The target is YmjA, an uncharacterized protein from Escherichia coli. Its site is a mostly helical surface that brings together residues from the beginning, middle and end of the chain, mixing hydrophobic side chains with charged ones.

Target sequence: MNHDIPLKYFDIADEYATECAEPVAEAERTPLAHYFQLLLTRLMNNEEISEEAQHEMAAEAGINPVRIDEIAEFLNQWGNE

The starting binder, an antibody Fv: VH: QVQLQESGPGLVKPSETLSLTCTVSGFSVSGADWHWVRQAPGKGLEWLGVIYKDGSTNYNTPFTSRLTISVDTSKNQFSLKLSSVTAADTAVYYCAREKHFALSHWGQGTLVTVSS VL: EIVLTQSPDFQSVTPKEKVTITCRASQSVMIFLHWYQQKPDQSPKLLIKHMSWLQSGIPSRFSGSGSGTDFTLTINSLEAEDAATYYCQQNFLTPWTFGQGTKLEIK

Computed backbone of the complex, before any changes:
Amino acid sequence: MNHDIPLKYFDIADEYATECAEPVAEAERTPLAHYFQLLLTRLMNNEEISEEAQHEMAAEAGINPVRIDEIAEFLNQWGNE
Amino acid sequence: QVQLQESGPGLVKPSETLSLTCTVSGFSVSGADWHWVRQAPGKGLEWLGVIYKDGSTNYNTPFTSRLTISVDTSKNQFSLKLSSVTAADTAVYYCAREKHFALSHWGQGTLVTVSS
Amino acid sequence: EIVLTQSPDFQSVTPKEKVTITCRASQSVMIFLHWYQQKPDQSPKLLIKHMSWLQSGIPSRFSGSGSGTDFTLTINSLEAEDAATYYCQQNFLTPWTFGQGTKLEIK
């Protein structure tokens, strides 16, 4: 599953990997970047994102759904200084 | 609270090297990506470059041969050297911290004048 | 290099009015467009990151929106303290670039 994912989303996934509790395996990197792309595109267009939609995006991107809540917490920090 | 403060000579002669230091307090310099941005008098903001947590750098195209950004972890500082300066390098120089892919914290800026 | 073109360059505005500043990118920057405020003799201050994410401590009268190449900063009811120069900035690709700035003054 090779997607033409913009490099910026890999940079975001790499930042997440420095903060997350469970280490990110190399195989998870592309799925994480894809998930960030799906999630951030919808969030920044002011979409409400249901728990069901988060699981659907996780499945589409191929990330382990246990990361959903930690990713949400990671992004919640982006509004804080 | 993270604070950044630029320091260095306010006057530099043409052809010499402009050298500035940003002192970081309230946060470890090794824990973030650090940027330099400048602003010529009456002009807009110009990005100069970044030093990443891993020590690698990326410089704006016009500066690739003249600019060096480095980190001194023992002093909790990062620095800028710009060689072979001309009057066109006269500007206020800002150091800045990148957080969550935006420049969240800025120093107060320091004016550097290049004049013979 | 991605060029950001702001409009207008300058605007004189009456307090309490709605102000709209635009930023157009020479190619898509997706959501990676940020807004800074710079008051005279001060450092830039981050207002909004990633197109629409208002930063902590910034008044709710500020908002941002956009569509990959066309972005808008809105001040819903201008206050006198909002007199400043506003810059958009992209970091979708290096080099990072800023718009040329929009200066707001109070009539």
């Amino acid at each position: 599953m090779n997607h033409d994912i913009p490099l910026k989303y890999f940079d975001i996934a790499d930042e997440y990997a420095t903060e997350c509790a469970e280490p990110v395996a190399e195989a998870e990197r592309t799925p994480l970047a894809h998930y960030f792309q799906l999630l951030l595109t919808r969030l920044m267009n002011n979409e409400e994102i249901s728990e069901e939609a988060q699981h659907e995006m996780a499945a589409e991107a191929g990330i382990n759904p246990v990361r959903i809540d930690e990713i949400a917490e990671f992004l919640n920090q982006w509004g804080n200084e | 609270q993270v604070q950044l403060q630029e320091s260095g000579p306010g006057l530099v002669k043409p052809s010499e090297t402009l050298s500035l230091t940003c002192t970081v307090s309230g946060f470890s310099v090794s824990g973030a990506d650090w940027h330099w941005v400048r602003q010529a008098p009456g002009k807009g903001l110009e990005w100069l470059g970044v030093i990443y947590k891993d020590g690698s750098t990326n410089y704006n195209t016009p500066f690739t041969s003249r600019l060096t950004i480095s980190v001194d972890t023992s002093k909790n500082q990062f620095s800028l050297k710009l060689s072979s300066v001309t009057a066109a390098d006269t500007a206020v120089y800002y150091c800045a911290r990148e957080k969550h892919f935006a420049l969240s914290h800025w120093g107060q800026g320091t004016l550097v004048t290049v004049s013979s | 290099e991605i060029v950001l073109t702001q409009s207008p360059d300058f605007q004189s505005v009456t307090p309490k009015e709605k102000v709209t500043i635009t930023c157009r990118a020479s190619q898509s920057v997706m959501i990676f467009l940020h807004w800074y405020q710079q008051k005279p003799d001060q450092s830039p201050k981050l207002l909004i990151k990633h197109m629409s994410w208002l930063q902590s401590g910034i008044p709710s009268r500020f908002s941002g929106s956009g569509s990959g190449t066309d972005f808008t900063l809105t001040i819903n009811s201008l206050e006198a303290e909002d007199a400043a120069t506003y810059y958009c900035q992209q970091n979708f690709l290096t080099p990072w670039t800023f718009g040329q700035g929009t200066k707001l003054e109070i009539k």

Binder residues are marked HC for the heavy chain or LC for the light chain and numbered sequentially along each, while unmarked residues belong to the target. All structures and outcomes here are computed, and none is confirmed by experiment. Each design is compared with the best design so far, and replacements are carried forward only where stated.

Does binding rise after HC F101H in CDR-H3?

Prediction: No, it is expected to stay about flat. HC Phe101 lies against the target's Lys8, Asp11, Ile12, Glu15 and Trp78. The smaller, more polar histidine keeps Lys8, Ile12 and Trp78 but leaves the acidic residues. New hydrogen bonds to the target backbone, from HC His100 to Trp78 and LC Lys49 to Glu81, may offset that loss.

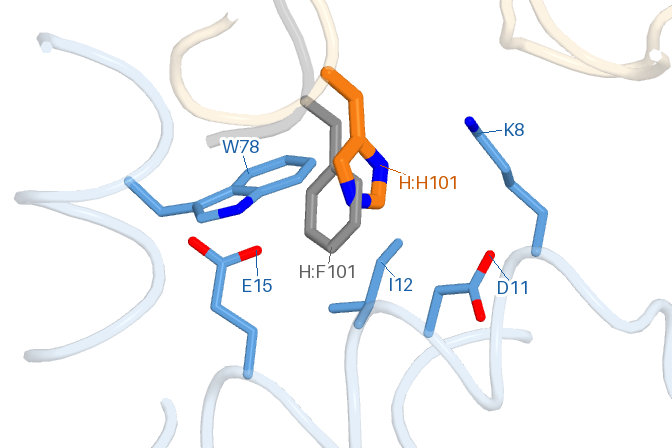
HC F101H, with the old side chain gray, the new one orange, and target Lys8, Asp11, Ile12, Glu15 and Trp78 blue. Only one of the repeated predictions is pictured each time, with dashes for its possible hydrogen bonds; the text follows the consensus of the predictions, so the two can differ.

What's the verdict on HC N58Y in CDR-H2?

Prediction: Neutral, with modelled binding about the same. Neither asparagine nor tyrosine makes a lasting contact with the target, so the added ring probably has nothing to rest against.

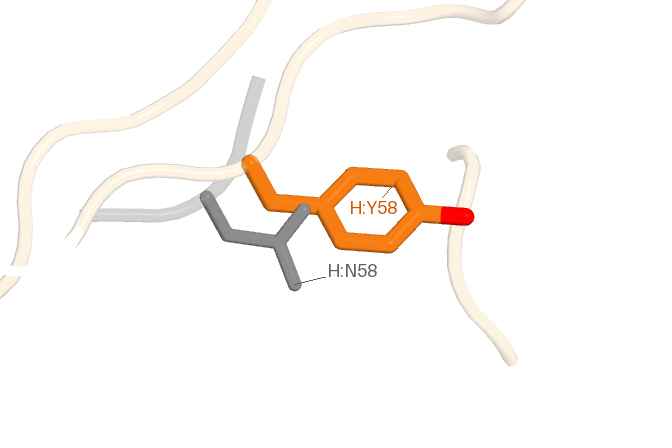
HC N58Y, with no target residue near enough to draw.

Is there any binding benefit from LC I31M in CDR-L1?

Prediction: Yes, a predicted benefit, and the replacement is carried forward. Both side chains touch the target's Leu40 and Met44, but the longer, unbranched methionine may fit this hydrophobic patch more comfortably. Its neighbours also adjust: LC Met30 moves from Pro6 and Tyr9 to Met44, while LC His50 leaves Met44.

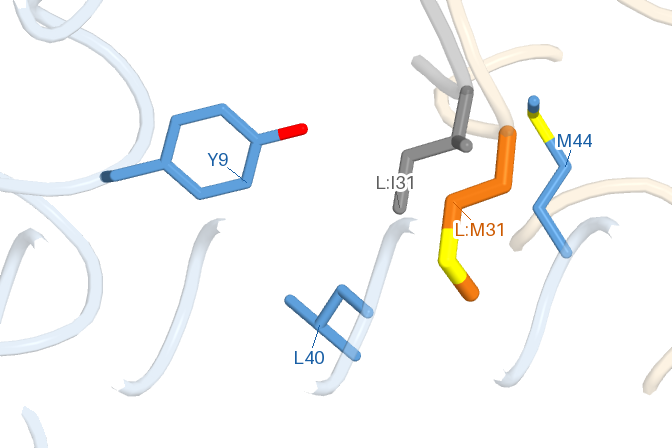
LC I31M beside target Tyr9, Leu40 and Met44.

Does binding rise after LC N91D in CDR-L3?

Prediction: No, it is predicted to fall. The backbone of LC Asn91 hydrogen-bonds to the target's Lys8, and aspartate exchanges that bond for a salt bridge. Elsewhere, LC Met30 loses Met44 and HC His100 loses Glu81. The charge pair may not repay both the missing hydrogen bond and the cost of drawing a carboxylate out of water.

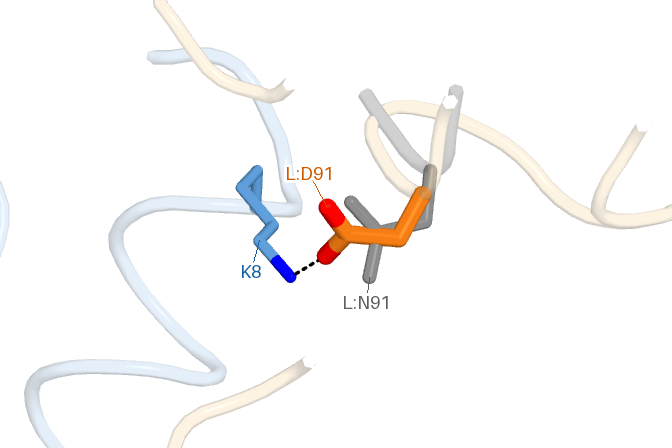
LC N91D beside target Lys8.

What's the verdict on LC Q55V in CDR-L2?

Prediction: Neutral. Computed binding is essentially unchanged. Glutamine and valine both only graze the target's Glu81, which suggests that this side chain contributes little. Nearby, LC Lys49 gains a hydrogen bond to the Glu81 backbone as LC Ser56 loses one.

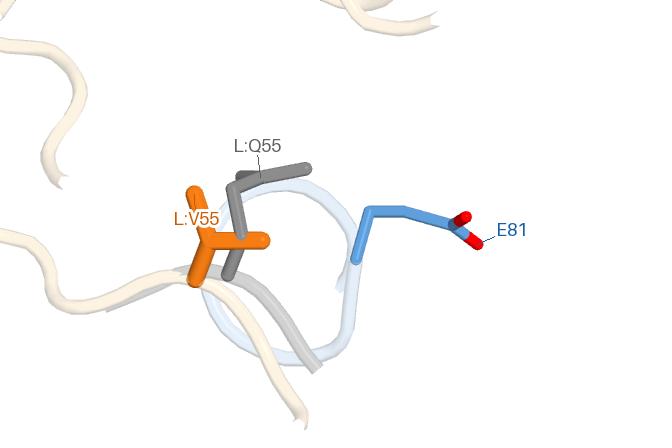
LC Q55V near target Glu81.

Any binding benefit from LC M30D + LC Q55V, in CDR-L1 and CDR-L2?

Prediction: Yes, a slight predicted benefit, and both replacements are carried forward. LC Met30 rests on the target's Thr41 and Met44, whereas LC Asp30 hydrogen-bonds to Tyr9, whose hydroxyl is a natural partner for a carboxylate. LC Val55 still only skims Glu81. Since LC Q55V alone is neutral, the aspartate is the likelier source of the gain, although the two could act together.

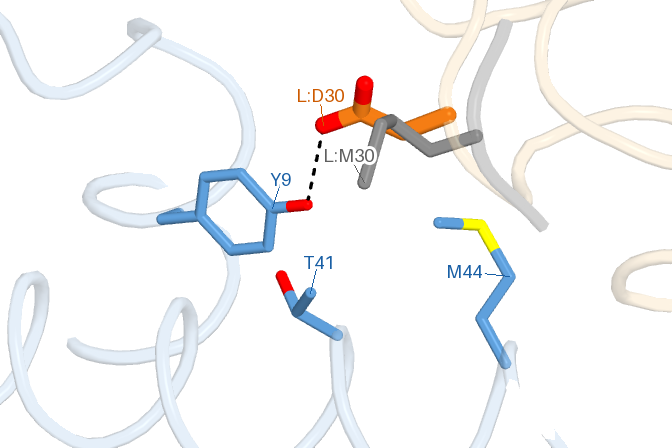
LC M30D with target Tyr9, Thr41 and Met44.

Does binding rise after HC F101L?

Prediction: No, modelled binding stays level. Leucine keeps the target's Ile12 and Trp78, gives up Asp11 and Glu15, and picks up Lys8. An aliphatic side chain can apparently cover the hydrophobic part of this surface about as well as a ring.

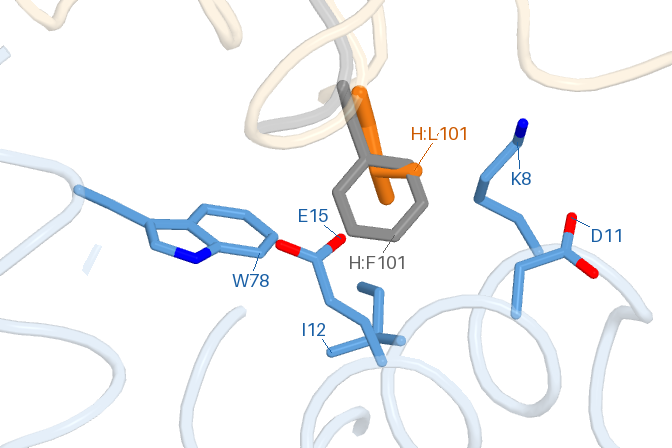
HC F101L among target Lys8, Asp11, Ile12, Glu15 and Trp78.

What's the verdict on LC N91D now that LC Asp30 and LC Val55 are present?

Prediction: Neutral, with no real change in expected binding. This time the aspartate forms its salt bridge to the target's Lys8 while keeping the backbone hydrogen bond, which may explain why the earlier penalty disappears. Salt bridges from HC Lys53 to Glu15 and HC Lys99 to Glu81 are lost, however, possibly cancelling any gain.

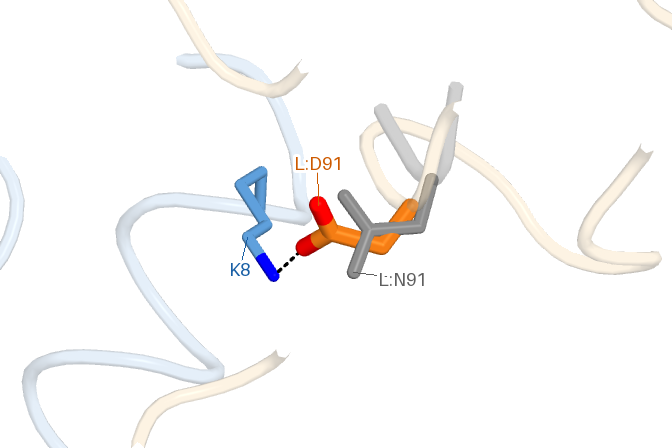
LC N91D with target Lys8.

Any binding benefit from LC L54R in CDR-L2?

Prediction: None. It is a slight predicted liability. Leucine has no stable contact here, and arginine only brushes the target's Gly79 and Glu81. LC Lys49 gains a salt bridge to Glu81, but HC Lys99 loses its own, and HC Lys53 loses its bridge to Glu15. The extra charge seems to reshuffle existing pairs without forming one itself.

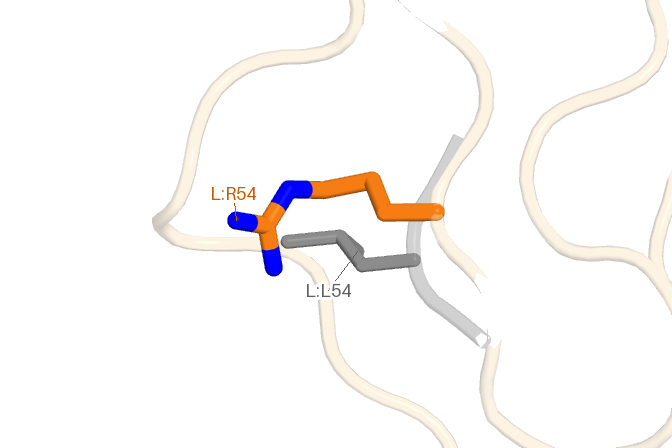
LC L54R, with no target residue close enough to show.

Does binding rise after LC F92Q in CDR-L3?

Prediction: No, it is computed to hold steady. LC Phe92 leans on the target's Pro6 and Lys8, which glutamine hardly reaches. LC Asp30 now settles against Pro6 and Tyr9, and LC Met31 against Tyr9, so CDR-L1 may make up for the missing ring.

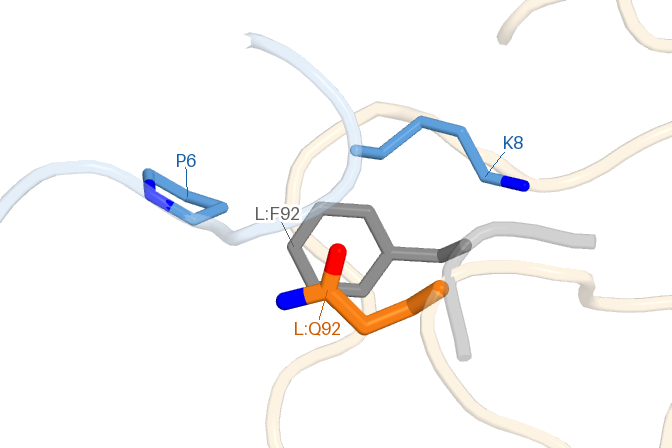
LC F92Q beside target Pro6 and Lys8.

What's the verdict on HC H100V + HC F101V in CDR-H3?

Prediction: Unfavourable, with far weaker predicted binding. HC Val100 keeps the target's Trp78 and Glu81 but loses Gln77. HC Val101 touches Lys8 and Trp78, leaving Asp11, Ile12 and Glu15, and the salt bridges from HC Lys53 and HC Lys99 also go. Two short, beta-branched side chains probably cannot span this surface, though neither replacement can be blamed alone.

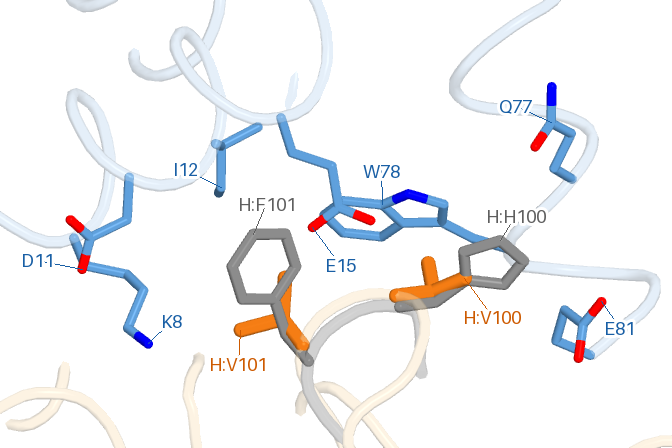
HC H100V + HC F101V with target Lys8, Asp11, Ile12, Glu15, Gln77, Trp78 and Glu81.

Any binding benefit from LC F92E?

Prediction: No benefit and no harm are expected. Glutamate gives up the ring's contacts with the target's Pro6 and Lys8, passes lightly by Pro6 and Leu7, and forms no salt bridge with Lys8. As with glutamine, CDR-L1 gains contacts with Pro6 and Tyr9, again suggesting that this ring is dispensable.

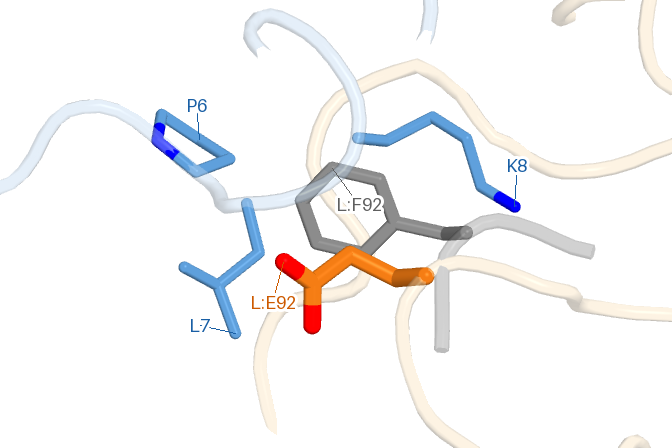
LC F92E near target Pro6, Leu7 and Lys8.

Does binding rise after HC H100M + HC F101D?

Prediction: No, predicted binding stays about flat. Methionine preserves histidine's contacts with the target's Gln77, Trp78 and Glu81. Aspartate loses Asp11, Ile12 and Glu15, but stays against Trp78 and forms a salt bridge with Lys8. That charge pair, together with methionine's reach, may compensate for the lost phenyl ring.

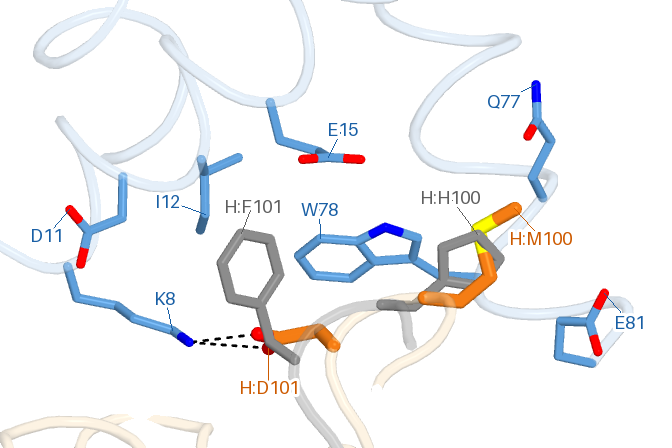
HC H100M + HC F101D with target Lys8, Asp11, Ile12, Glu15, Gln77, Trp78 and Glu81.

What's the verdict on HC H100I + HC F101S?

Prediction: Unfavourable, with a large drop in modelled binding. Isoleucine holds the target's Gln77 and Trp78 but loses Glu81. Serine hydrogen-bonds to Lys8 and abandons all of phenylalanine's contacts, including Ile12 and Trp78. Like the double valine design, this one combines beta branching at HC position 100 with a small, uncharged neighbour, and either feature or both could be responsible.

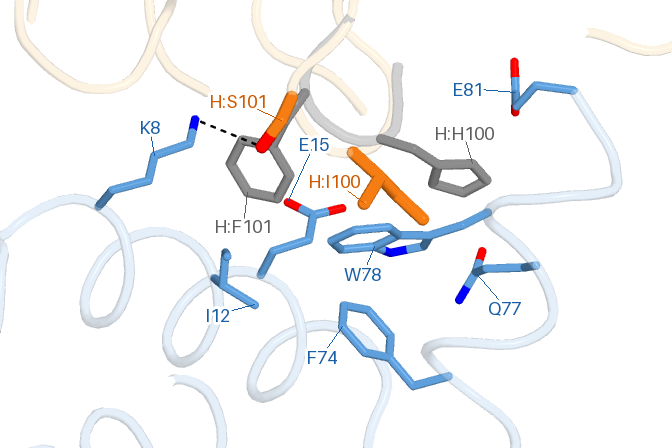
HC H100I + HC F101S with target Lys8, Ile12, Glu15, Phe74, Gln77, Trp78 and Glu81.

Any binding benefit from HC F101M?

Prediction: Neither benefit nor harm is computed. Methionine reproduces phenylalanine's contacts with the target's Asp11, Ile12, Glu15 and Trp78. Together with leucine and histidine, it suggests that various side chains of sufficient size can fill this position.

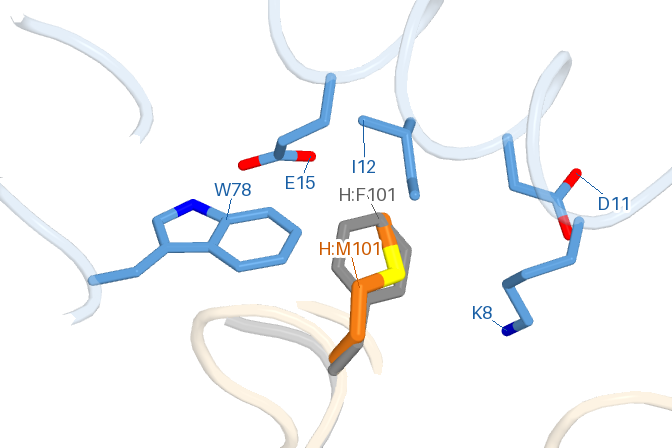
HC F101M among target Lys8, Asp11, Ile12, Glu15 and Trp78.

Does binding rise after LC K49W in the framework?

Prediction: No, it is predicted to fall sharply. LC Lys49 hydrogen-bonds to the target backbone at Trp78 and Glu81. Tryptophan touches both residues but makes neither bond, and HC His100 loses Gln77 and Glu81 while gaining hydrogen bonds to Glu15 and Trp78. A flexible, positive donor probably suits the target's acidic chain end much better than a bulky ring.

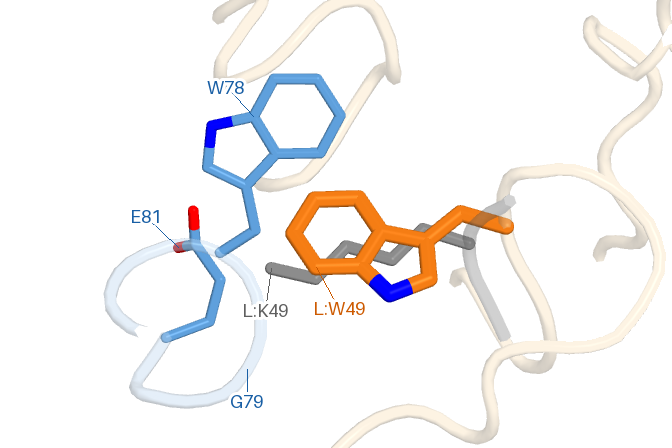
LC K49W beside target Trp78, Gly79 and Glu81.

What's the verdict on HC Y52K in CDR-H2?

Prediction: Favourable. Computed binding improves, and the replacement is carried forward. Neither tyrosine nor lysine touches the target consistently, so the contacts do not explain the gain. Longer-range attraction to this acidic target is one possibility.

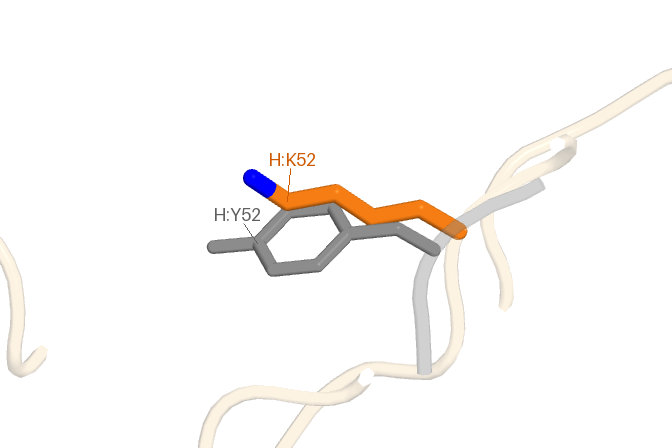
HC Y52K, with no target residue within drawing distance.

Any binding benefit from LC V55A?

Prediction: No benefit is expected, and no harm. Alanine, like valine and glutamine before it, scarcely meets the target's Glu81. Trimming the side chain apparently removes nothing the interface relies on.

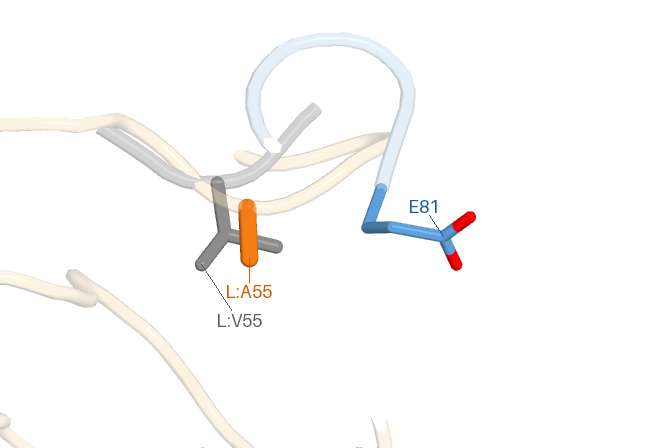
LC V55A near target Glu81.

Does binding rise after HC H100W + LC V55R?

Prediction: No, modelled binding stays about the same. Tryptophan retains the target's Gln77, Trp78 and Glu81, reaches Phe74, and adds a hydrogen bond from its backbone to Trp78. Arginine, despite its complementary charge, only grazes Glu81, as valine does. The added contacts bring no evident gain, and the effects of the two replacements cannot be separated.

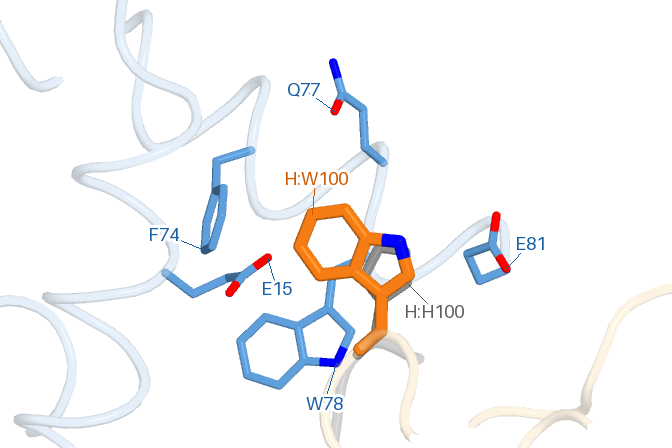
HC H100W with target Glu15, Phe74, Gln77, Trp78 and Glu81.

The best design overall carries LC M30D + LC I31M + LC Q55V + HC Y52K. It is predicted to bind far better than the starting antibody, and its interface is modelled with confidence.

Final sequence: VH: QVQLQESGPGLVKPSETLSLTCTVSGFSVSGADWHWVRQAPGKGLEWLGVIKKDGSTNYNTPFTSRLTISVDTSKNQFSLKLSSVTAADTAVYYCAREKHFALSHWGQGTLVTVSS VL: EIVLTQSPDFQSVTPKEKVTITCRASQSVDMFLHWYQQKPDQSPKLLIKHMSWLVSGIPSRFSGSGSGTDFTLTINSLEAEDAATYYCQQNFLTPWTFGQGTKLEIK

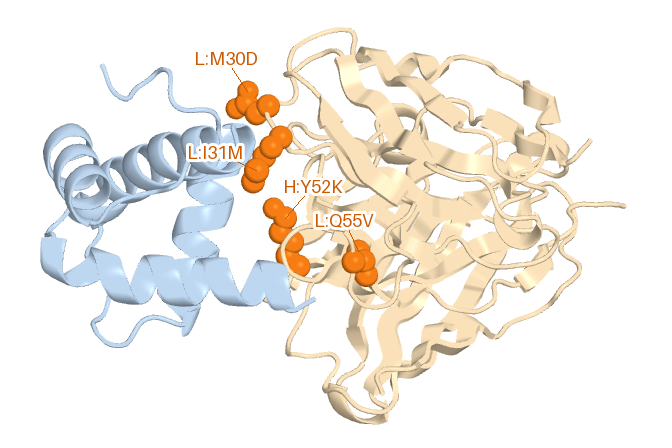
The whole final complex, with the target pale blue, the binder pale orange, and side chains that differ from the start as orange spheres.

Against this target, the predictions favour a binder that surrounds Trp78 and covers the helical face bearing Lys8 and Ile12. HC positions 100 and 101 are central, joined by LC His50 and LC Trp53 at Trp78 and by LC Phe32 at Lys8, Tyr9 and Ile12, though those light-chain residues are never varied. HC position 100 suits histidine and, in paired replacements, accepts methionine or tryptophan. HC position 101 accepts phenylalanine, histidine, leucine or methionine, and also an aspartate that pairs with Lys8 when HC Met100 is alongside.

Around that centre, the predictions favour lysine at LC position 49 to hydrogen-bond to the target backbone, methionine at LC position 31 against Leu40 and Met44, and an intact backbone hydrogen bond from LC position 91 to Lys8. An aspartate at LC position 30 facing Tyr9 probably helps slightly, and lysine at HC position 52 helps without a stable contact. LC positions 55 and 92 and HC position 58 tolerate the replacements tried. The changes to avoid are a bulky ring in place of LC Lys49, a beta-branched residue at HC position 100 combined with a small, uncharged one at HC position 101, and, less strongly, aspartate at LC position 91 or arginine at LC position 54.